Minibinder design against a Parabacteroides DUF4221 family protein

The target is a DUF4221 family protein from Parabacteroides, possibly a single domain of it.

Target sequence: MYFSRCFNGDKFIYSFFYEEDIFITSIDHNIVERVNVKSNYIDRVVMPNDYNGTLKSMCENPNYGNLLYDKYRDVYYRVCYLKTEIDNRENYMELWDFGRKIFSIIILDKNFNIIGETVFPEYTYNPNLMYIDEKGLYISENHYKNPNYDDDKLIFRLFRLCKSKEKYNDSAV

Starting binder: MRRARERALRRAVERLLREHASADEPSPKTPQELVLDLVAEFNRESDEPPFIVRAVDGRLYVSDEDGKLYISLAGDEGEL

Co-folded model of the target and the binder:
Amino acid sequence: MYFSRCFNGDKFIYSFFYEEDIFITSIDHNIVERVNVKSNYIDRVVMPNDYNGTLKSMCENPNYGNLLYDKYRDVYYRVCYLKTEIDNRENYMELWDFGRKIFSIIILDKNFNIIGETVFPEYTYNPNLMYIDEKGLYISENHYKNPNYDDDKLIFRLFRLCKSKEKYNDSAV
Amino acid sequence: MRRARERALRRAVERLLREHASADEPSPKTPQELVLDLVAEFNRESDEPPFIVRAVDGRLYVSDEDGKLYISLAGDEGEL
């Protein structure tokens, strides 16, 4: 139902938000492969309809998010929204729109093996707005609960793939 | 009034970057080049004071004439 896809120059890769597996397809979608890409921090995902989800409970329960292809390093980034508890006084719509309370990013190599997963600080970054250049992955700092939040500014933080992960991917040919 | 134009620029940059990140086809331009083009377009289409673009060591900053920062495509670095 809800998904993100990217294109690596040869194949489409789908991340369904309530599905642990990703799906890799040919351009014409005649060939489909599924690969398990499970976060170390998510036990299982459940569709909101299956537990009569409210916006609060949807913000608290885990699911996956956007999938980006990094052509400069030949890796993939998969957002994982982690299970958490939020205060009854929180603005649930704002949390939903600004990237929830807490997330991690799974890093996949060119063969779709998990080579890392980074957990990000609570209430700090908005992974709904990311971009990639030759330097690395930029993640928006515009979370409404970030102490440095300013509604008039658009600020990013640059994250670089560490050298050990780059060397691993290069040798995995 | 003034804030309306800045908000429009911010939203246009957000949309541009999201579209670039999710595009099926690779763009011939970098995100920074796309933002540069967009800011230039905003400046050409308006009689208001221009947005100022600074590019330092591959980092892009967009401000007003007084130096109030609106967009930074560079920040402190982290590690994945």

All structures and binding effects here are computed predictions that only experiments could confirm.

Trial 1. Y70T changes a tyrosine in the binder's third strand whose backbone pairs with target L154. The mutation is predicted to boost binding and is kept. T70 preserves the pairing and adds a hydrogen bond to the backbone of target D152. Binder R10 trades its salt bridge with target D151 for contacts with D152, and binder S72 meets target I155. The smaller side chain, well suited to a strand, may let this region settle against the target loop.

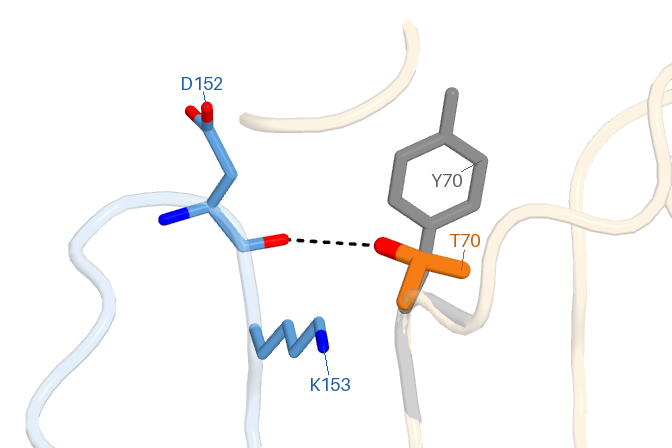
Y70T beside target D152 and K153, with the old side chain gray, the new one orange and target residues blue. The close-ups each come from a single predicted structure, whose polar contacts are dashed; a bond that most other predictions lack is treated as absent in the text.

Trial 2. Q32H replaces a glutamine in the binder's second helix that hydrogen-bonds to target D133. Predicted binding is much stronger, and this design becomes the running best. H32 hydrogen-bonds to target Y131 and lies against both Y131 and Y138, while binder A21 takes over from L73 in packing against Y131. A flat ring that can also form hydrogen bonds probably suits these tyrosines better than a flexible amide.

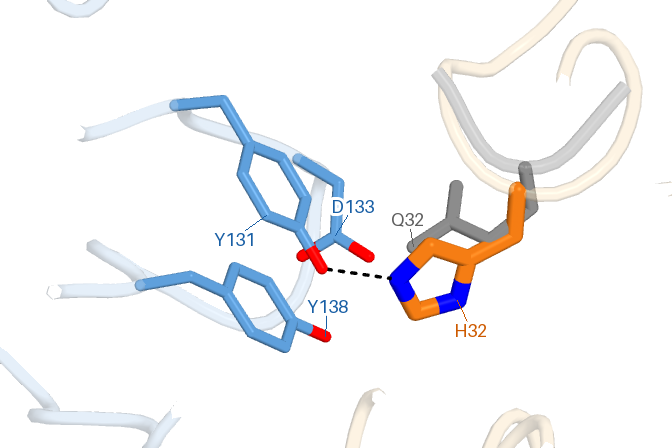
Q32H with target Y131, D133 and Y138.

Trial 3. H20Y enlarges a residue in the binder's first helix that only grazes target I132. The variant is a poorer predicted binder, so H20 stays. Y20 merely brushes target Y72 and I132. Farther off, binder R10 loses contacts with target D152, and binder E6 brings a like charge near it, though R7 gains a salt bridge there. These shifts may matter, since the local contacts explain little.

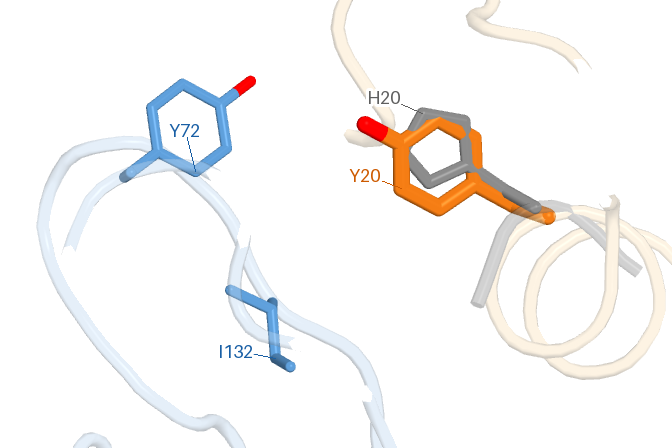
H20Y with target Y72 and I132.

Trial 4. R3M removes an arginine near the start of the binder's first helix that forms a salt bridge with target D152. This is predicted to diminish binding and is dropped. M3 finds no lasting contact with the target. Methionine offers length without charge, so the lost attraction to the acidic loop is the likely cost, despite new backbone pairing at binder G75 and D76.

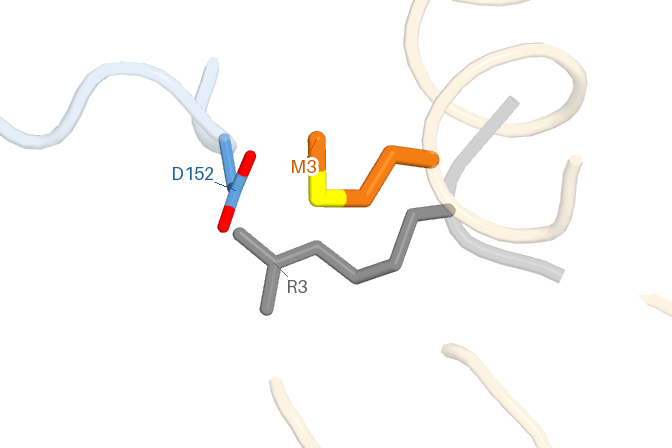
R3M with target D152.

Trial 5. H32R exchanges the binder histidine lying against target Y131 and Y138 for arginine. The result is expected to be a far weaker binder, and H32 is retained. R32 forms a salt bridge with target E134 but leaves both tyrosines, and binder A21 also loses Y131. A charge pair apparently cannot replace the fit of a ring against this aromatic patch.

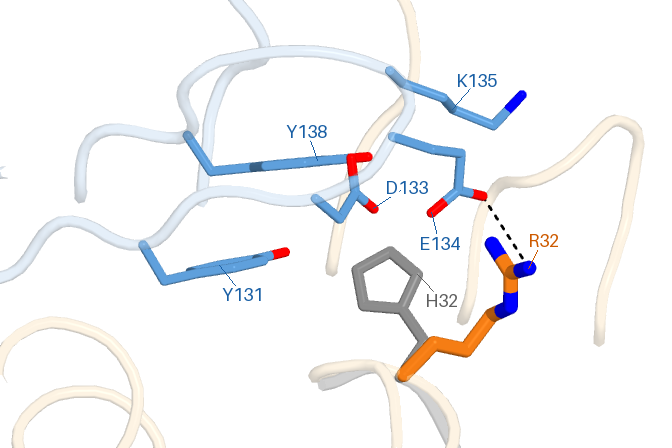
H32R with target Y131, D133, E134, K135 and Y138.

Trial 6. R3H puts histidine in place of the binder arginine paired with target D152. Predicted binding is weaker than for the running best, which keeps R3. H3 touches D152 and hydrogen-bonds to it, but binder R10 shifts from D152 toward target D151. New salt bridges from binder R7 to both aspartates do not appear to compensate. As with methionine, a mostly neutral side chain seems to serve less well than a positive one.

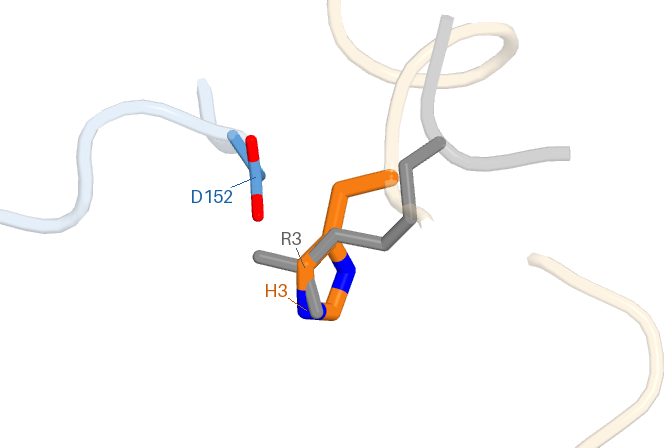
R3H with target D152.

Trial 7. L69I moves the branch point of a binder loop residue in slight contact with target K153 and I155. Predicted binding is essentially unchanged, and L69 stays. I69 only skims K153, so the shape of this peripheral side chain probably matters little.

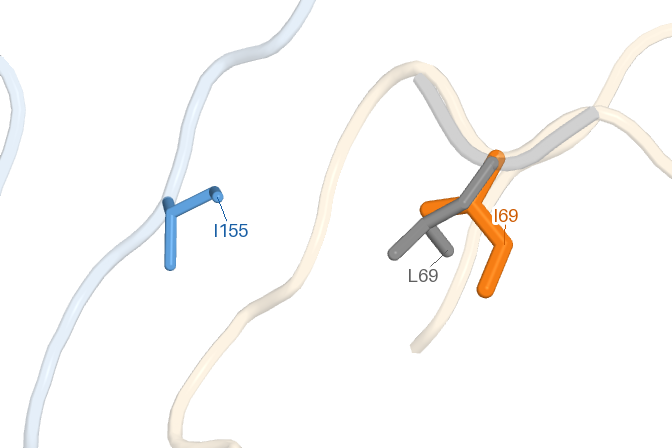
L69I with target I155.

Trial 8. A74G removes the methyl group from a binder loop residue that lightly touches target Y138, F156 and L158. The variant is a better predicted binder and becomes the running best. G74 pairs its backbone with F156, and binder D76 does the same with L158 while giving up its salt bridge to target R160. Binder R10 also gains a salt bridge with target D152. Glycine's small size and flexibility likely let the loop lie along the target strand.

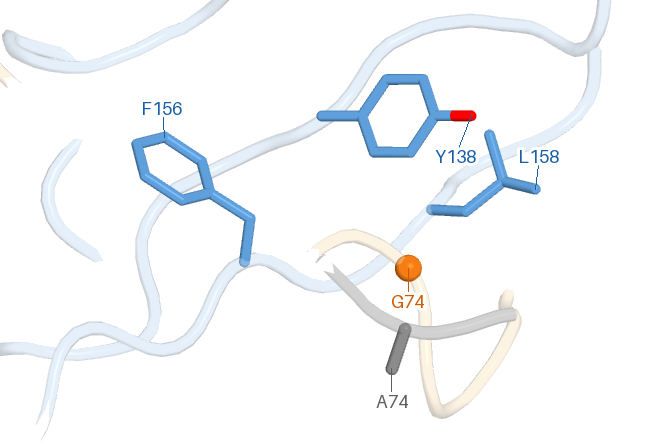
A74G with target Y138, F156 and L158.

Trial 9. E14R reverses the charge of a residue in the binder's first helix that rests on target L129. The mutation has little predicted effect on binding and is not kept. R14 reaches both L129 and L154, while binder R18 loses its hydrogen bond to the backbone of target N128. Contact with these leucines probably depends on the side chain's carbon stem more than its charge.

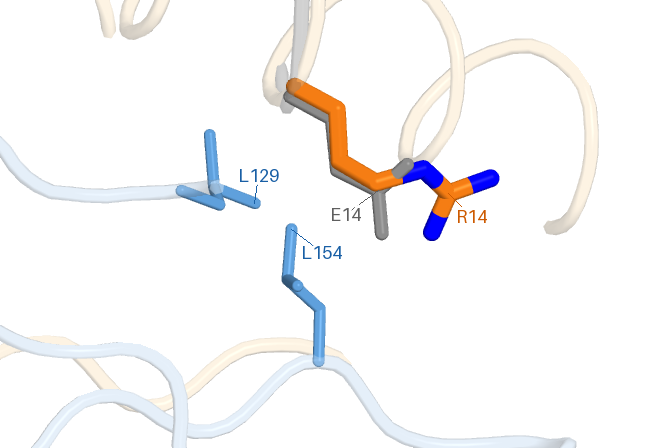
E14R with target L129 and L154.

Trial 10. G74F places a large ring where the binder's backbone pairs with target F156. Predicted binding is much weaker, so G74 remains. The pairing disappears, and F74 makes only glancing contact with target I155 and F156. Neither alanine nor phenylalanine supports this backbone bond, which suggests that a side chain here hinders the close approach.

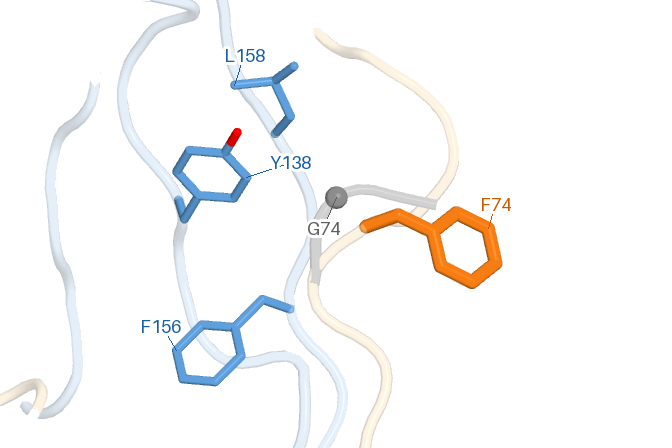
G74F with target Y138, F156 and L158.

Trial 11. T70Q lengthens the binder strand residue that hydrogen-bonds to the backbones of target D152 and L154. It is predicted to diminish binding, and T70 is retained. Q70 pairs with both backbones and leans on target K153, but binder R10 loses its hydrogen bond, packing and salt bridge with D152. Like the original tyrosine, glutamine may be too large to let R10 settle there.

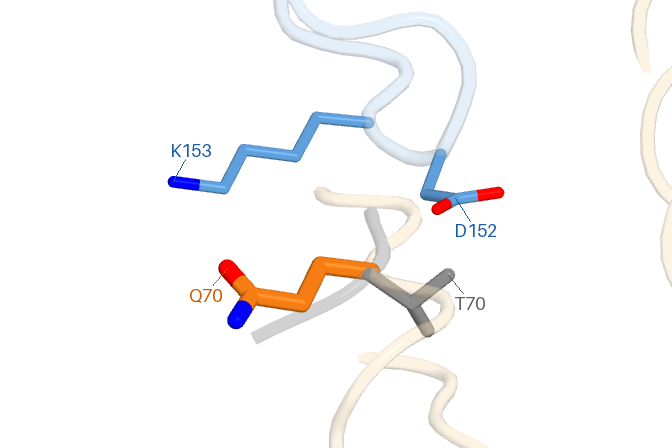
T70Q with target D152 and K153.

Trial 12. K68R alters a binder loop lysine that scarcely reaches target D152. Predicted binding stays level with the running best, which keeps K68. R68 forms a salt bridge with target D150, while binder T70 loses its hydrogen bond to the D152 backbone. The gain and loss may cancel, or both may be minor.

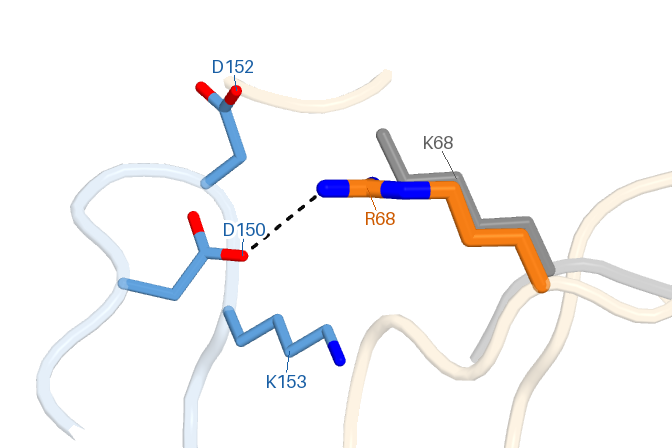
K68R with target D150, D152 and K153.

Trial 13. D57S shortens and neutralizes a binder loop residue whose backbone hydrogen-bonds to target K135. This gives a much poorer predicted binder and is discarded. S57 is left with faint contact to K135, and packing is lost between binder P31 and target D133 and between binder A21 and target Y131. Because the original bond uses the backbone, the aspartate may act indirectly, by shaping the loop or attracting the lysine.

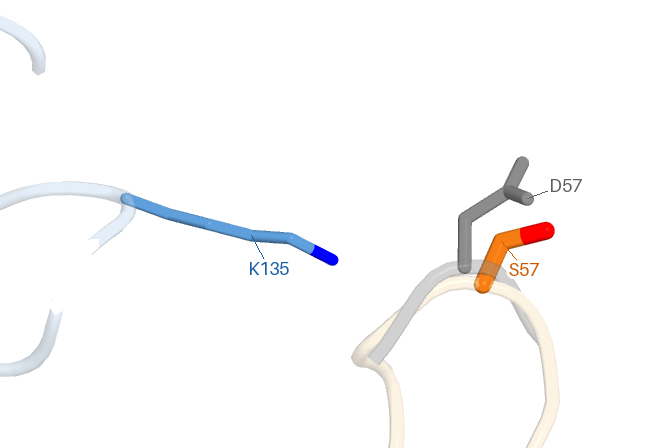
D57S with target K135.

Trial 14. D76E extends a binder loop residue that lies against target R157 and pairs its backbone with target L158. The variant is expected to bind about equally well and is not adopted. E76 makes the same contacts, so the extra length seems to reach nothing useful.

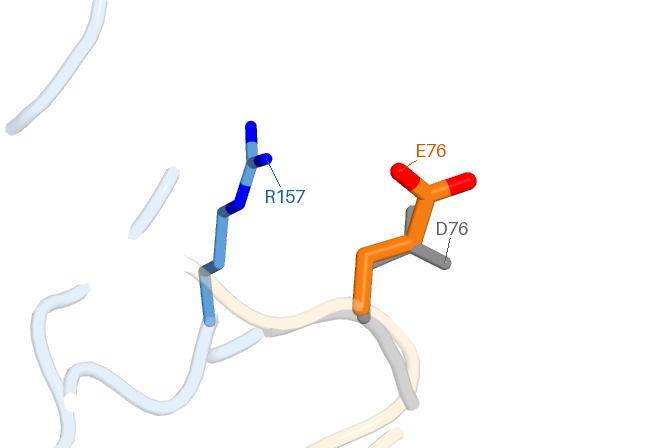
D76E with target R157.

Trial 15. D76V removes the charge from that same binder position beside target R157 and L158. Predicted binding again hardly moves, and D76 stays. V76 preserves both the packing and the backbone pairing, with some contacts exchanged elsewhere. The similar results for aspartate, glutamate and valine suggest that backbone placement matters more here than charge.

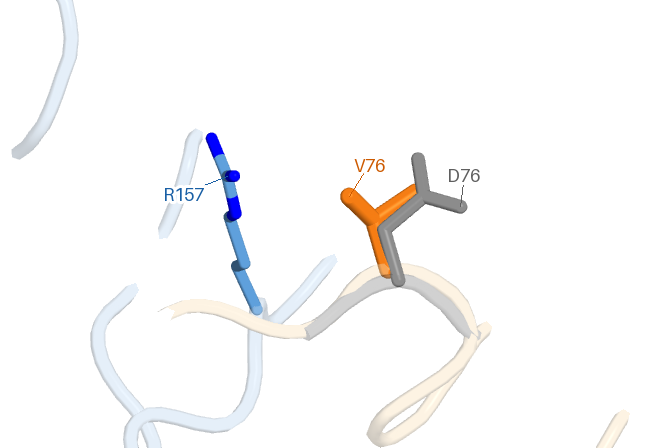
D76V with target R157.

Trial 16. L80N makes the binder's C-terminal residue polar. The leucine nestles among target Y77, F120, L137, F159 and L161, and its backbone hydrogen-bonds to target R160 and K165. The mutation is predicted to diminish binding sharply, so L80 is retained. N80 holds no stable contact, and even the backbone bonds are gone. Burying an amide among nonpolar side chains is costly, which probably releases this end of the binder.

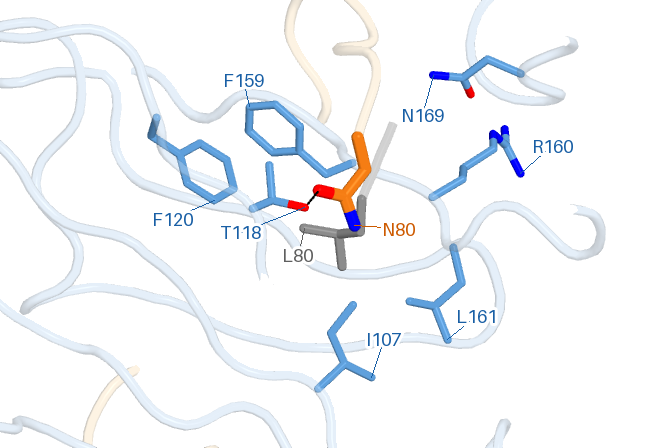
L80N with target I107, T118, F120, F159, R160, L161 and N169.

Trial 17. D24E lengthens a binder loop aspartate that forms a salt bridge with target R5 and touches target F7. It is a comparable predicted binder, and the running best stands. E24 keeps both contacts and also reaches target F12. Either acid appears to satisfy R5, with little to gain from the extra packing.

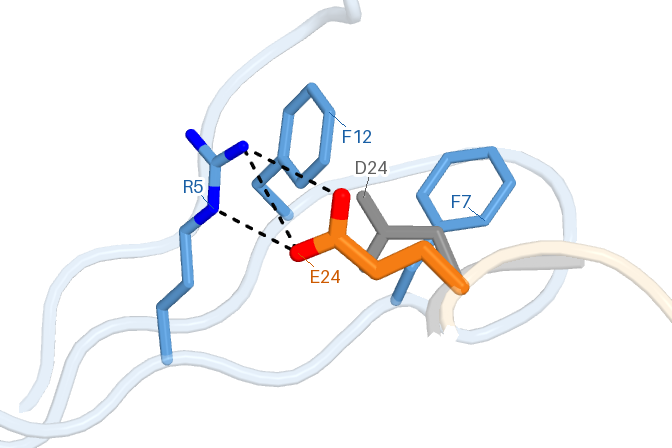
D24E with target R5, F7 and F12.

The best design overall comes from trial 8 and carries Y70T, Q32H and A74G. It is expected to be a much stronger binder than the starting design, and its interface is modelled with confidence.

Final binder: MRRARERALRRAVERLLREHASADEPSPKTPHELVLDLVAEFNRESDEPPFIVRAVDGRLYVSDEDGKLTISLGGDEGEL

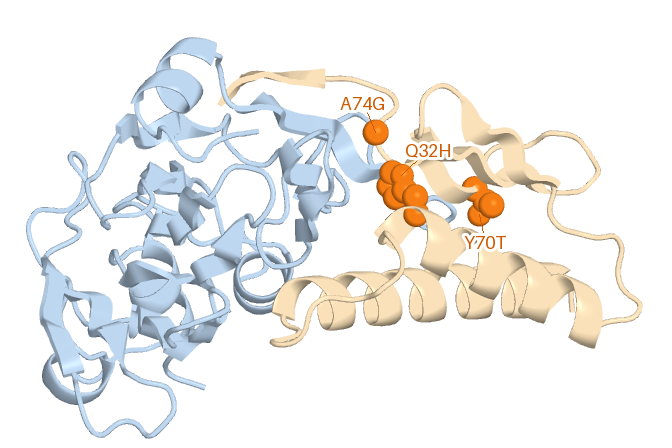
The final complex, with the target pale blue, the binder pale orange and the residues changed by Q32H, Y70T and A74G as orange spheres.

The predictions favor a binder that runs its backbone along the target strand from L154 to R160, pairing through binder T70, S72, G74, D76, G78 and L80. Among the residues tried, compact threonine is preferred at 70 over tyrosine or glutamine, and glycine at 74 over alanine or phenylalanine. Two side chains appear to anchor the interface: a hydrophobic leucine at 80 in the pocket around target F120 and F159, and a histidine at 32 against target Y131 and Y138. The models also favor keeping binder D57 near target K135, arginine at binder position 3, and binder R10 against the acidic loop at target D152. Binder V13 and L17 supply further nonpolar contacts, although no trial tests them.

The substitutions tried at binder positions 14, 24, 68, 69 and 76 leave predicted binding about the same, so an added contact is not necessarily a gain. Tyrosine at 20 is disfavored, and the changes the predictions argue against most strongly are arginine at 32, serine at 57, a bulky ring at 74 and a polar amide at 80.